Student: The target is a bacterial amidophosphoribosyltransferase.

Target sequence: MIGSVFQLFYPKVCFACGKPLSKNFEHICLQCRHSLPRTEAYDRKENPIQKMFWGRLPLERATSFLQFQKSGKVQRLIHHFKYKGVKEIGYTLGQMAAFELKEKGFFEGIDSIVPIPIHKLKLKKRGYNQSYFIAEGISDAIQIKIDLELITKEIHTESQTKKSRFKRWQNVDSSFKLNMERIPEYRGKHILLVDDVLTTGSTLEACGSQLLQIPGVKLSLLTMAVAEG

Starting minibinder: MFKKAIKLAKELKYESGELAEILFDIERYLSYIQNENGEVTEEDLEEAFEYFKDDLKEVGDFSEEEAKEIIKELIQ

Computed backbone of the complex, before any changes:
């Protein structure tokens, strides 16, 4: 009884600023939802997120929602989402990004959402793919399906483990594998690739390069934050 | 300190690649802890190691001992 009463009077707090949450908002308070620093990359004449992939990965559209480096609040949100198991932050950020970008036509023509896969061993250990919760938030907001099976990230094979350390570090030996049974469904389709934090773009490039082997496939990209080096 | 790990970490952060992304992620993890707490303790380093060791093994082929060295050297 006392433990239950104590929890009822112990307010939930915003993971960005630490202030008490109103009952109408979960995980991120109204003030932080408004004030978190957006990249606004999709609105800009020369989109810096798209520019990162020039010559690397052809993208129809690309953006990142928040600026990681400009706010300790964004950093705190991402830290709790990635490392402290608060997967609902990813859902919330996905919904926020989706509603804002929908107004700008970002999702027009997109047939499917594909969250960046993680290794099967890592999935079993963690129990979930963090990018899936972001994708779920986007999907619920814009009613576009999620595909978790089109592409997977495989554990290194015995032949791959015998390769030099240098080749593995260069990311020239992609572990992303297309699900051949799903390929006919995706010919000529437009896929939205989703991830949590954009850093160098190398993982997204590796995954996207595999997807682009599907005849006529177009890619767009959305991440929740960009952390420029 | 293992000077190879320091040199490797710095060189790989200047090159594109999945390993470089992991190294940047570790650095940002540790920087967050430093900014929030004013220091990075041995407990923080152990938590980082447990979080990133599988990535460092799978992508970079680093042993657990090498992974600990890399994480320690990425704190600045």
């Amino acid at each position: 009884m006392i433990g239950s009463v104590f929890q009822l009077f112990y307010p939930k707090v915003c993971f960005a600023c630490g202030k008490p949450l109103s009952k109408n908002f979960e995980h991120i308070c109204l003030q932080c939802r408004h004030s978190l620093p957006r990249t606004e990359a999709y609105d800009r004449k020369e989109n810096p997120i798209q520019k990162m992939f020039w010559g690397r990965l052809p993208l129809e559209r690309a953006t990142s929602f928040l600026q990681f480096q400009k706010s300790g609040k964004v950093q705190r949100l991402i830290h709790h989402f990635k490392y402290k198991g608060v997967k609902e932050i990813g859902y919330t950020l996905g919904q926020m990004a989706a509603f804002e970008l929908k107004e700008k036509g970002f999702f027009e023509g997109i047939d499917s959402i594909v969250p960046i896969p993680i290794h099967k061993l890592k999935l079993k250990k963690r129990g979930y793919n963090q990018s899936y919760f972001i994708a779920e938030g986007i999907s619920d907001a814009i009613q576009i399906k999620i595909d978790l099976e089109l592409i997977t990230k495989e554990i290194h094979t015995e032949s791959q483990t015998k390769k030099s350390r240098f080749k593995r570090w260069q990311n020239v030996d992609s572990s992303f594998k297309l699900n051949m049974e799903r390929i006919p469904e995706y010919r000529g389709k437009h896929i939205l690739l989703v991830d949590d934090v954009l850093t160098t773009g190398s993982t997204l490039e590796a995954c996207g390069s595999q997807l682009l082997q599907i005849p006529g496939v177009k890619l767009s990209l959305l991440t929740m934050a960009v952390a420029e080096g | 300190m293992f000077k190879k790990a320091i040199k490797l970490a710095k060189e790989l952060k200047y090159e594109s690649g999945e390993l470089a992304e992991i190294l940047f992620d570790i650095e940002r993890y540790l920087s967050y802890i430093q900014n929030e707490n004013g220091e990075v303790t041995e407990e923080d380093l152990e938590e980082a190691f447990e979080y990133f060791k599988d990535d460092l093994k799978e992508v970079g082929d680093f042993s657990e001992e090498e992974a600990k060295e890399i994480i320690k050297e990425l704190i600045q």

All structures and effects on binding here are computed predictions, plausible but not measured.

Would mutating the binder's Val59 to Ile and Asp61 to Trp count as affinity maturation?

Tutor: No, it erodes predicted affinity. Asp61, in a binder loop, lies against the target's Arg168 and forms a salt bridge with it. Tryptophan gives up both interactions, keeping just a backbone hydrogen bond to the target's Arg165, while Ile59 in binder helix 3 only grazes the surface. The lost charge pairing is a plausible cause, though neither mutation is isolated.

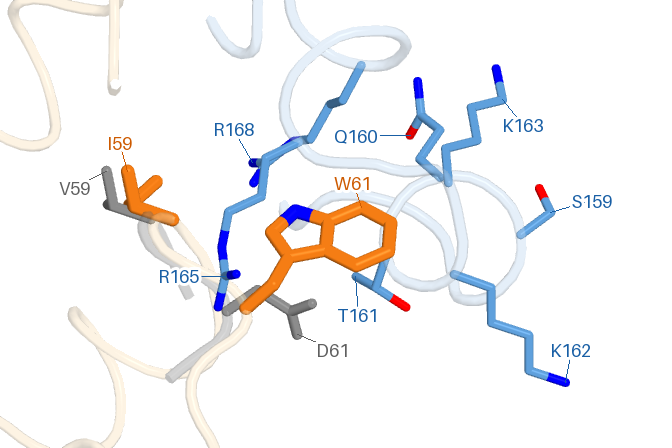
Asp61 to Trp and Val59 to Ile, with old side chains gray, new ones orange, and target residues, including Arg165 and Arg168, blue. Here and below, any dashes link polar atoms that lie close in one sampled model; the discussion ignores those that don't recur across predictions.

Student: Would Gly17 to Phe, Tyr32 to Ile, Lys53 to Leu and Glu58 to Gln together be a gain or a loss for binding?

Tutor: A large predicted loss, with no reliable placement on the target. Originally, the binder's Tyr32 rests against target Gln75, Arg76 and His79, and its Glu58 against target His119. Binder Gly17 skims the surface, and Lys53 makes no lasting contact. Lost aromatic packing or crowding at position 17 could each contribute.

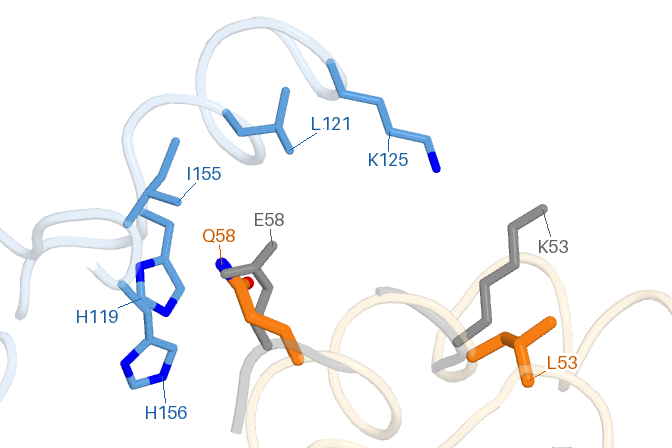
Glu58 to Gln and Lys53 to Leu, overlaid on the earlier pose near target His119 and Lys125.

Student: Does the candidate with Leu19 to Arg, Asp25 to Gly, Phe52 to Met and Glu58 to Lys improve binding?

Tutor: No, a severe regression is predicted, and its binding mode is uncertain. It removes the binder's Phe52 ring from target Tyr83, puts a flexible glycine in helix 2, and makes the binder more positive opposite a surface rich in lysine and arginine. Any of these might hurt.

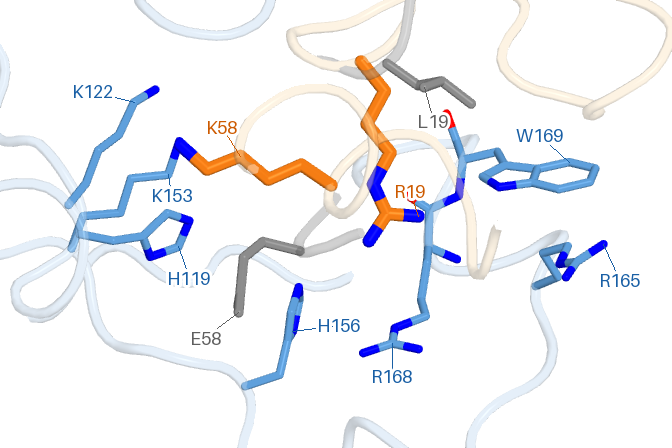
Glu58 to Lys and Leu19 to Arg, overlaid on the earlier pose near target His119, Lys122 and Trp169.

Student: How would you describe the impact of Gly17 to Pro, Glu36 to Lys, Tyr51 to Trp and Glu64 to Asp?

Tutor: Strongly negative, by prediction, with no convincing complex. Lysine replaces the binder's Glu36, which pairs with target Arg76, and proline may distort helix 2. Binder Tyr51 originally contacts target Lys82 and Tyr83, whereas binder Glu64 has no steady partner. The individual effects cannot be separated.

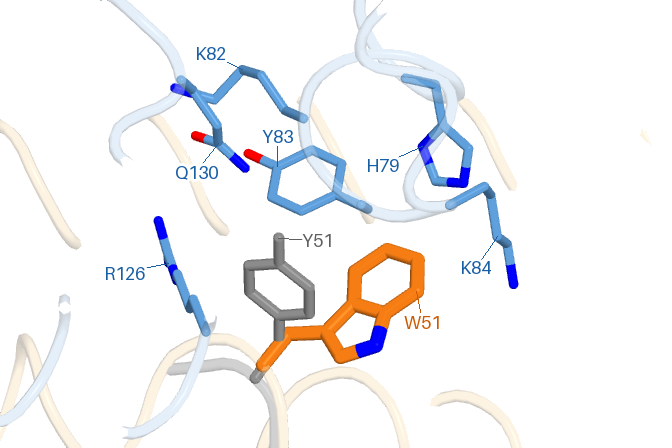
Tyr51 to Trp, overlaid on the earlier pose near target Lys82, Tyr83 and Arg126.

Student: Is the candidate with Tyr29 to Leu and Ile33 to Val a weaker or stronger partner?

Tutor: Much weaker, the predictions suggest, and it cannot be placed with confidence. Tyr29 in binder helix 2 nestles against target His79 and Tyr83, while binder Ile33 only brushes that histidine. Both side chains shrink, and losing a ring that meets other rings seems the likelier problem.

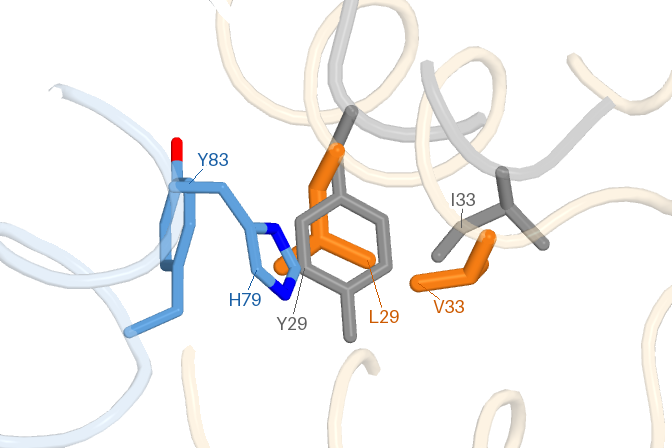
Tyr29 to Leu and Ile33 to Val beside target His79 and Tyr83.

Student: Would Tyr32 to Asp alone mature affinity?

Tutor: No, computed affinity erodes sharply, and no dependable pose remains. An acid might look attractive near the target's Arg76, but the tyrosine offers a broad surface to that arginine and to target Gln75 and His79. A short, charged aspartate presumably cannot replace that packing.

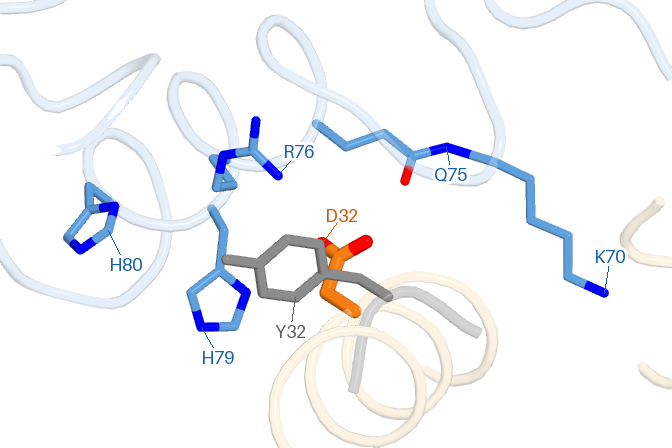
Tyr32 to Asp beside target Gln75, Arg76 and His79.

Student: Would Phe52 to Tyr be a gain or a loss?

Tutor: A predicted loss, so the starting design is still the running best. This helix 3 residue stays against the target's Tyr83 and adds a hydrogen bond to it. Those contacts alone do not explain the decline.

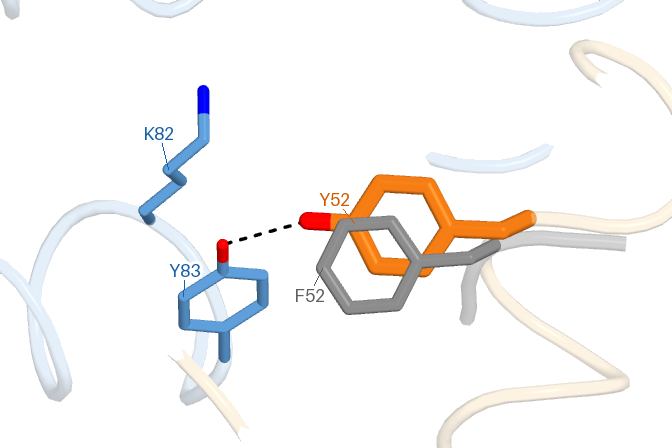
Phe52 to Tyr beside target Lys82 and Tyr83.

Student: Does Phe52 to His represent an improvement in binding?

Tutor: Yes, a predicted improvement, and it becomes the running best. Histidine also keeps the packing and hydrogen bonds to target Tyr83. Since tyrosine does both and fares worse, the smaller ring may allow a better geometry. Elsewhere, binder Met1 gains contact with target Phe68, and binder Arg28 with target Val197, although that arginine also approaches the like-charged target Lys82.

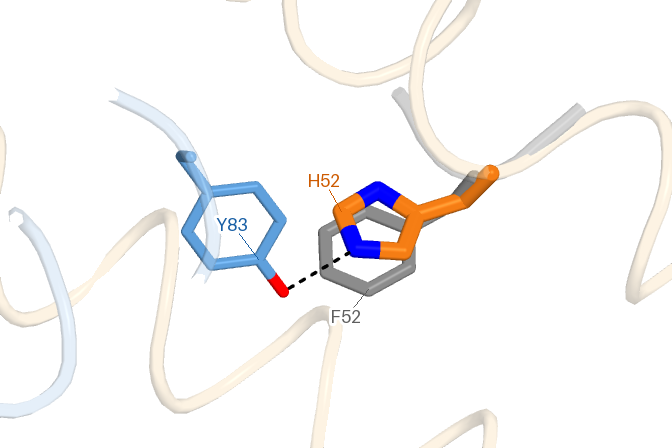
Phe52 to His beside target Tyr83.

Student: With His52 carried forward, what is the impact of Phe2 to Met and Ser31 to Asp?

Tutor: Negative, in the predictions. Phe2 in binder helix 1 lies against target Phe68 and Ala227, whereas methionine here scarcely reaches target Glu228. In helix 2, aspartate loses the serine's hydrogen bonds to target Gln75 and the Lys70 backbone. Both sites loosen, so either could be responsible.

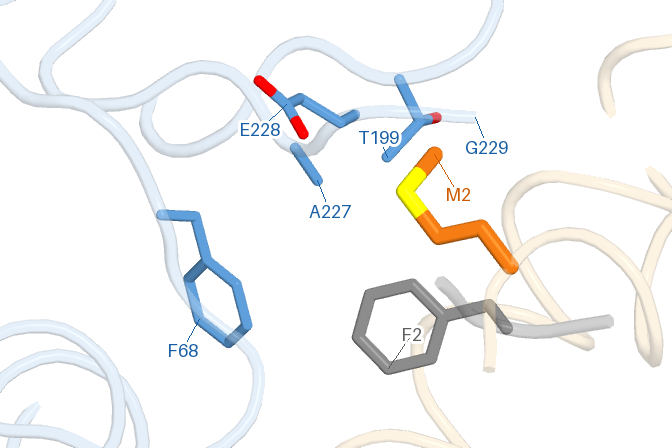
Phe2 to Met near target Phe68, Ala227 and Glu228.

Student: Does Ile33 to Tyr make a weaker or stronger partner?

Tutor: Weaker, as modelled. The isoleucine has no steady contact in the running best, and tyrosine reaches target His79 and Lys84 with hydrogen bonds. However, binder Asn35 loses its hydrogen bonds to target Lys70 and Gln75, and binder Glu36 loses its salt bridge to target Arg76. The local gain may cost more further along helix 2.

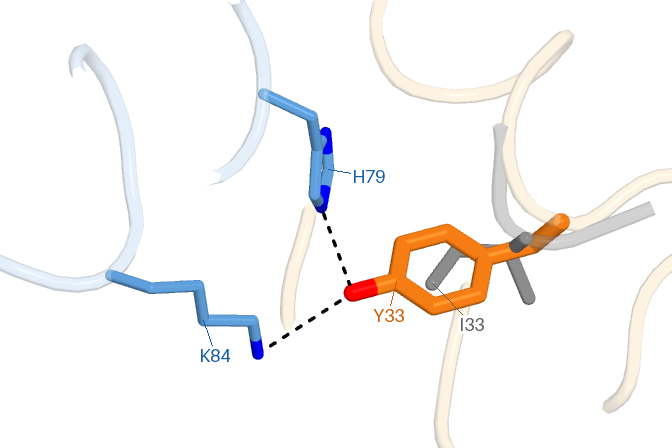
Ile33 to Tyr beside target His79 and Lys84.

Student: Would Glu15 to His with Glu47 to Leu be an affinity-maturing change?

Tutor: No, affinity is expected to fall. In a binder loop, His15 gains only a glancing contact with target Trp169, while position 47 in helix 3 loses a faint one with target Lys84. The salt bridge from binder Glu18 to target Lys153 also disappears. Removing acids may reduce attraction to this basic surface.

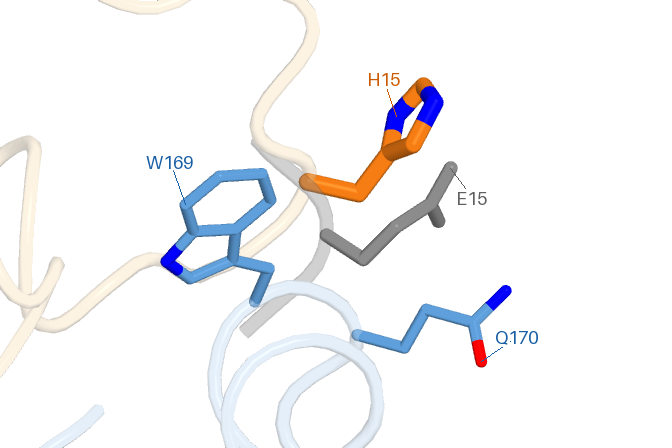
Glu15 to His near target Trp169 and Gln170.

Student: Is Glu36 to Asp a gain or a loss for binding?

Tutor: A large computed loss. The glutamate in helix 2 lies along target Arg76 and forms a salt bridge with it, while aspartate holds no steady contact. The charge is unchanged, so the likely issue is reach, aspartate being one methylene shorter. Other contacts rearrange too, with binder Ser31 losing its hydrogen bond to target Gln75.

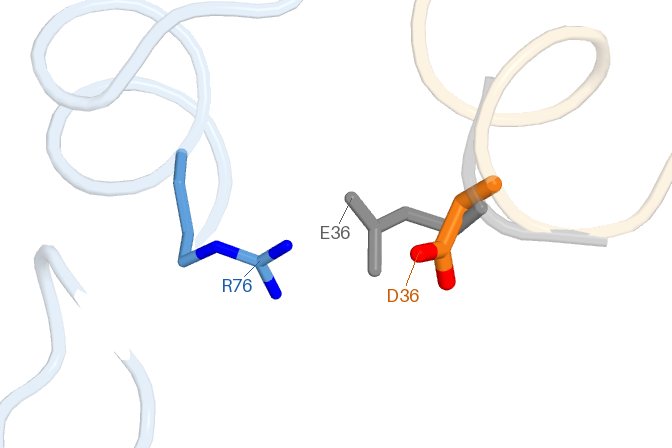
Glu36 to Asp beside target Arg76.

Student: Does the candidate with Leu12 to Gln and Gly17 to Met improve binding?

Tutor: No, it is a predicted regression. Leu12 in binder helix 1 leans on target Trp169, a hydrophobic contact that glutamine abandons. Binder Met17 gains packing and a backbone hydrogen bond with target Thr200, but binder Phe24 loses contact with that threonine. The exchange appears unfavorable overall.

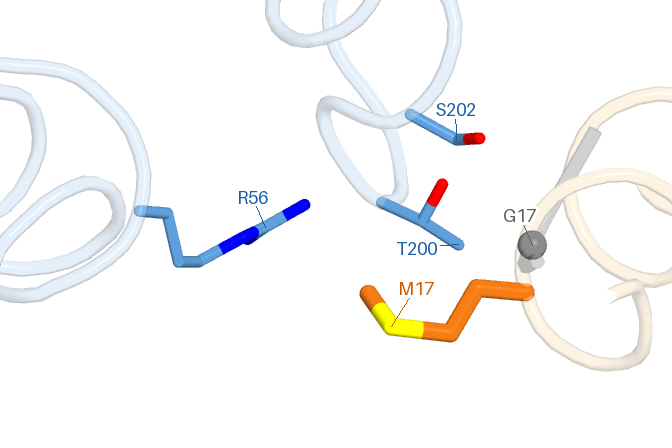
Gly17 to Met near target Thr200 and Ser202.

Student: How would you describe the impact of Glu15 to Val?

Tutor: Very negative, according to the predictions. This loop glutamate has no lasting target contact, and valine merely grazes target Trp169, so local contacts explain little. Binder Met1, however, comes away from target Phe68, Gln69 and Lys70. An indirect effect through charge or loop shape is possible, and would also fit the earlier candidate with histidine here.

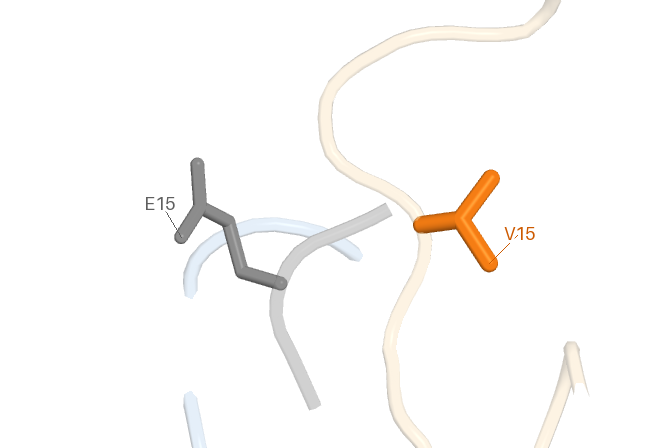
Glu15 to Val, with the old binder overlaid on the new pose and no target residue near enough to draw.

Student: Do Tyr29 to Ile and Asp61 to Ile give a weaker or stronger partner?

Tutor: A far weaker one is predicted, with no trustworthy bound arrangement. The binder loses both the ring that meets target His79 and Tyr83 and the acid that pairs with target Arg168. This agrees with earlier setbacks involving these positions, though neither is changed alone.

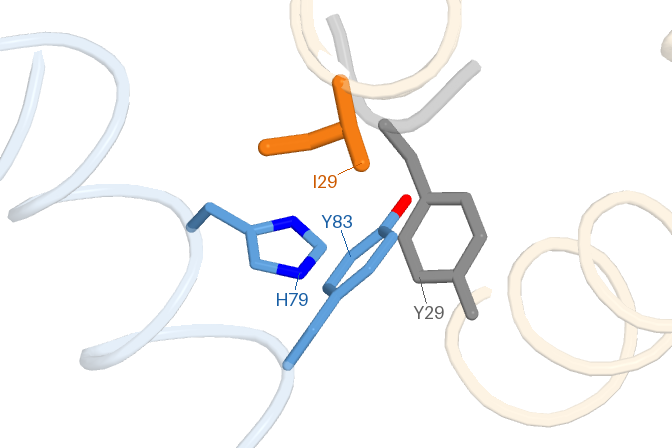
Tyr29 to Ile beside target His79 and Tyr83.

Student: Would Glu18 to Phe, Ser31 to Asp, Ile33 to Tyr and Tyr51 to Trp together mature affinity?

Tutor: Yes, predicted affinity matures, and all four join His52 in the running best. In binder helix 2, Phe18 trades a salt bridge with target Lys153 for packing against target Val172, Ser202, Thr203 and Ala206, an uncharged patch that plausibly suits a ring. Binder Trp51 spreads across target Tyr83, Lys125 and Arg126, and such aromatic and basic side chains often favor an indole. Binder Asp31 hydrogen bonds to target Gln75, and binder Tyr33 to target His79 and Lys84.

All but Phe18 appear in earlier losing candidates. That makes it tempting to credit the phenylalanine, but the mutations may depend on one another.

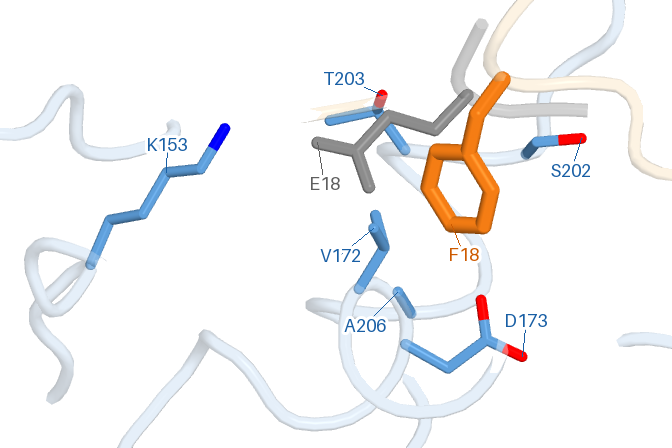
Glu18 to Phe among target Lys153, Val172, Ser202, Thr203 and Ala206.

Student: On that background, would Phe2 to Met with Arg28 to Met be a gain or a loss?

Tutor: A predicted gain, and both are kept. Binder position 2 shifts from target Phe68 to Thr199, Ala227 and Glu228. Met28 in binder helix 2 keeps the arginine's contact with target Phe68, adding packing on target Lys70 and a backbone hydrogen bond to target Gln75. Binder Asp25 also gains a salt bridge with target Lys82. Removing a positive charge near these lysines may help, but Met28 is not tried alone, and Met2 sits differently than in its earlier pairing.

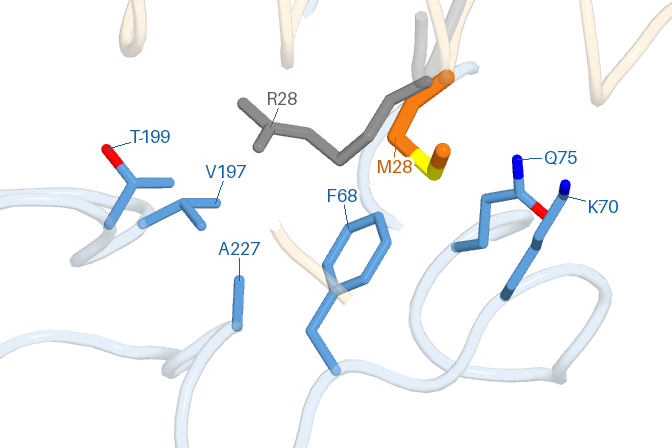
Arg28 to Met near target Phe68, Lys70 and Gln75.

Student: Which design is best overall?

Tutor: That last candidate, which is predicted to bind far better than the start and has a confidently modelled interface. It carries Phe2 to Met, Glu18 to Phe, Arg28 to Met, Ser31 to Asp, Ile33 to Tyr, Tyr51 to Trp and Phe52 to His.

Final sequence: MMKKAIKLAKELKYESGFLAEILFDIEMYLDYYQNENGEVTEEDLEEAFEWHKDDLKEVGDFSEEEAKEIIKELIQ

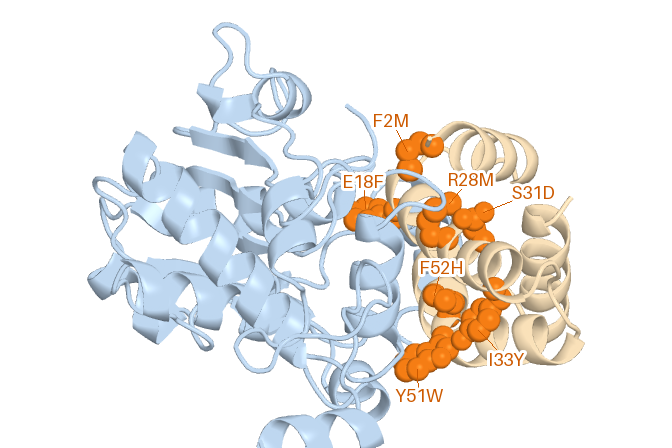
The whole final complex, with the target pale blue, the binder pale orange and side chains that differ from the start as orange spheres.

Student: What does this target want from a binder?

Tutor: The predictions favor aromatic packing bordered by acids, carried mainly by binder helices 2 and 3. The binder's Tyr29, Tyr32 and compact His52 cover the target helix bearing His79, His80 and Tyr83. Binder Glu36 reaches target Arg76, and binder Asp25, Asp31, Asp54, Asp55 and Asp61 pair with other basic residues. Binder Glu21, never varied, hydrogen bonds to target Thr200 and Thr203. In combination, the predictions also favor rings at binder positions 18, 33 and 51 and methionines at 2 and 28.

They disfavor swapping the binder's Tyr29 or Tyr32 for smaller, nonaromatic side chains, shortening Glu36, placing tyrosine at 52, and removing the acids at 15 or 61, although the evidence for 29 and 61 comes only from combined mutations. A new contact seems most useful when the surrounding packing and salt bridges can accommodate it.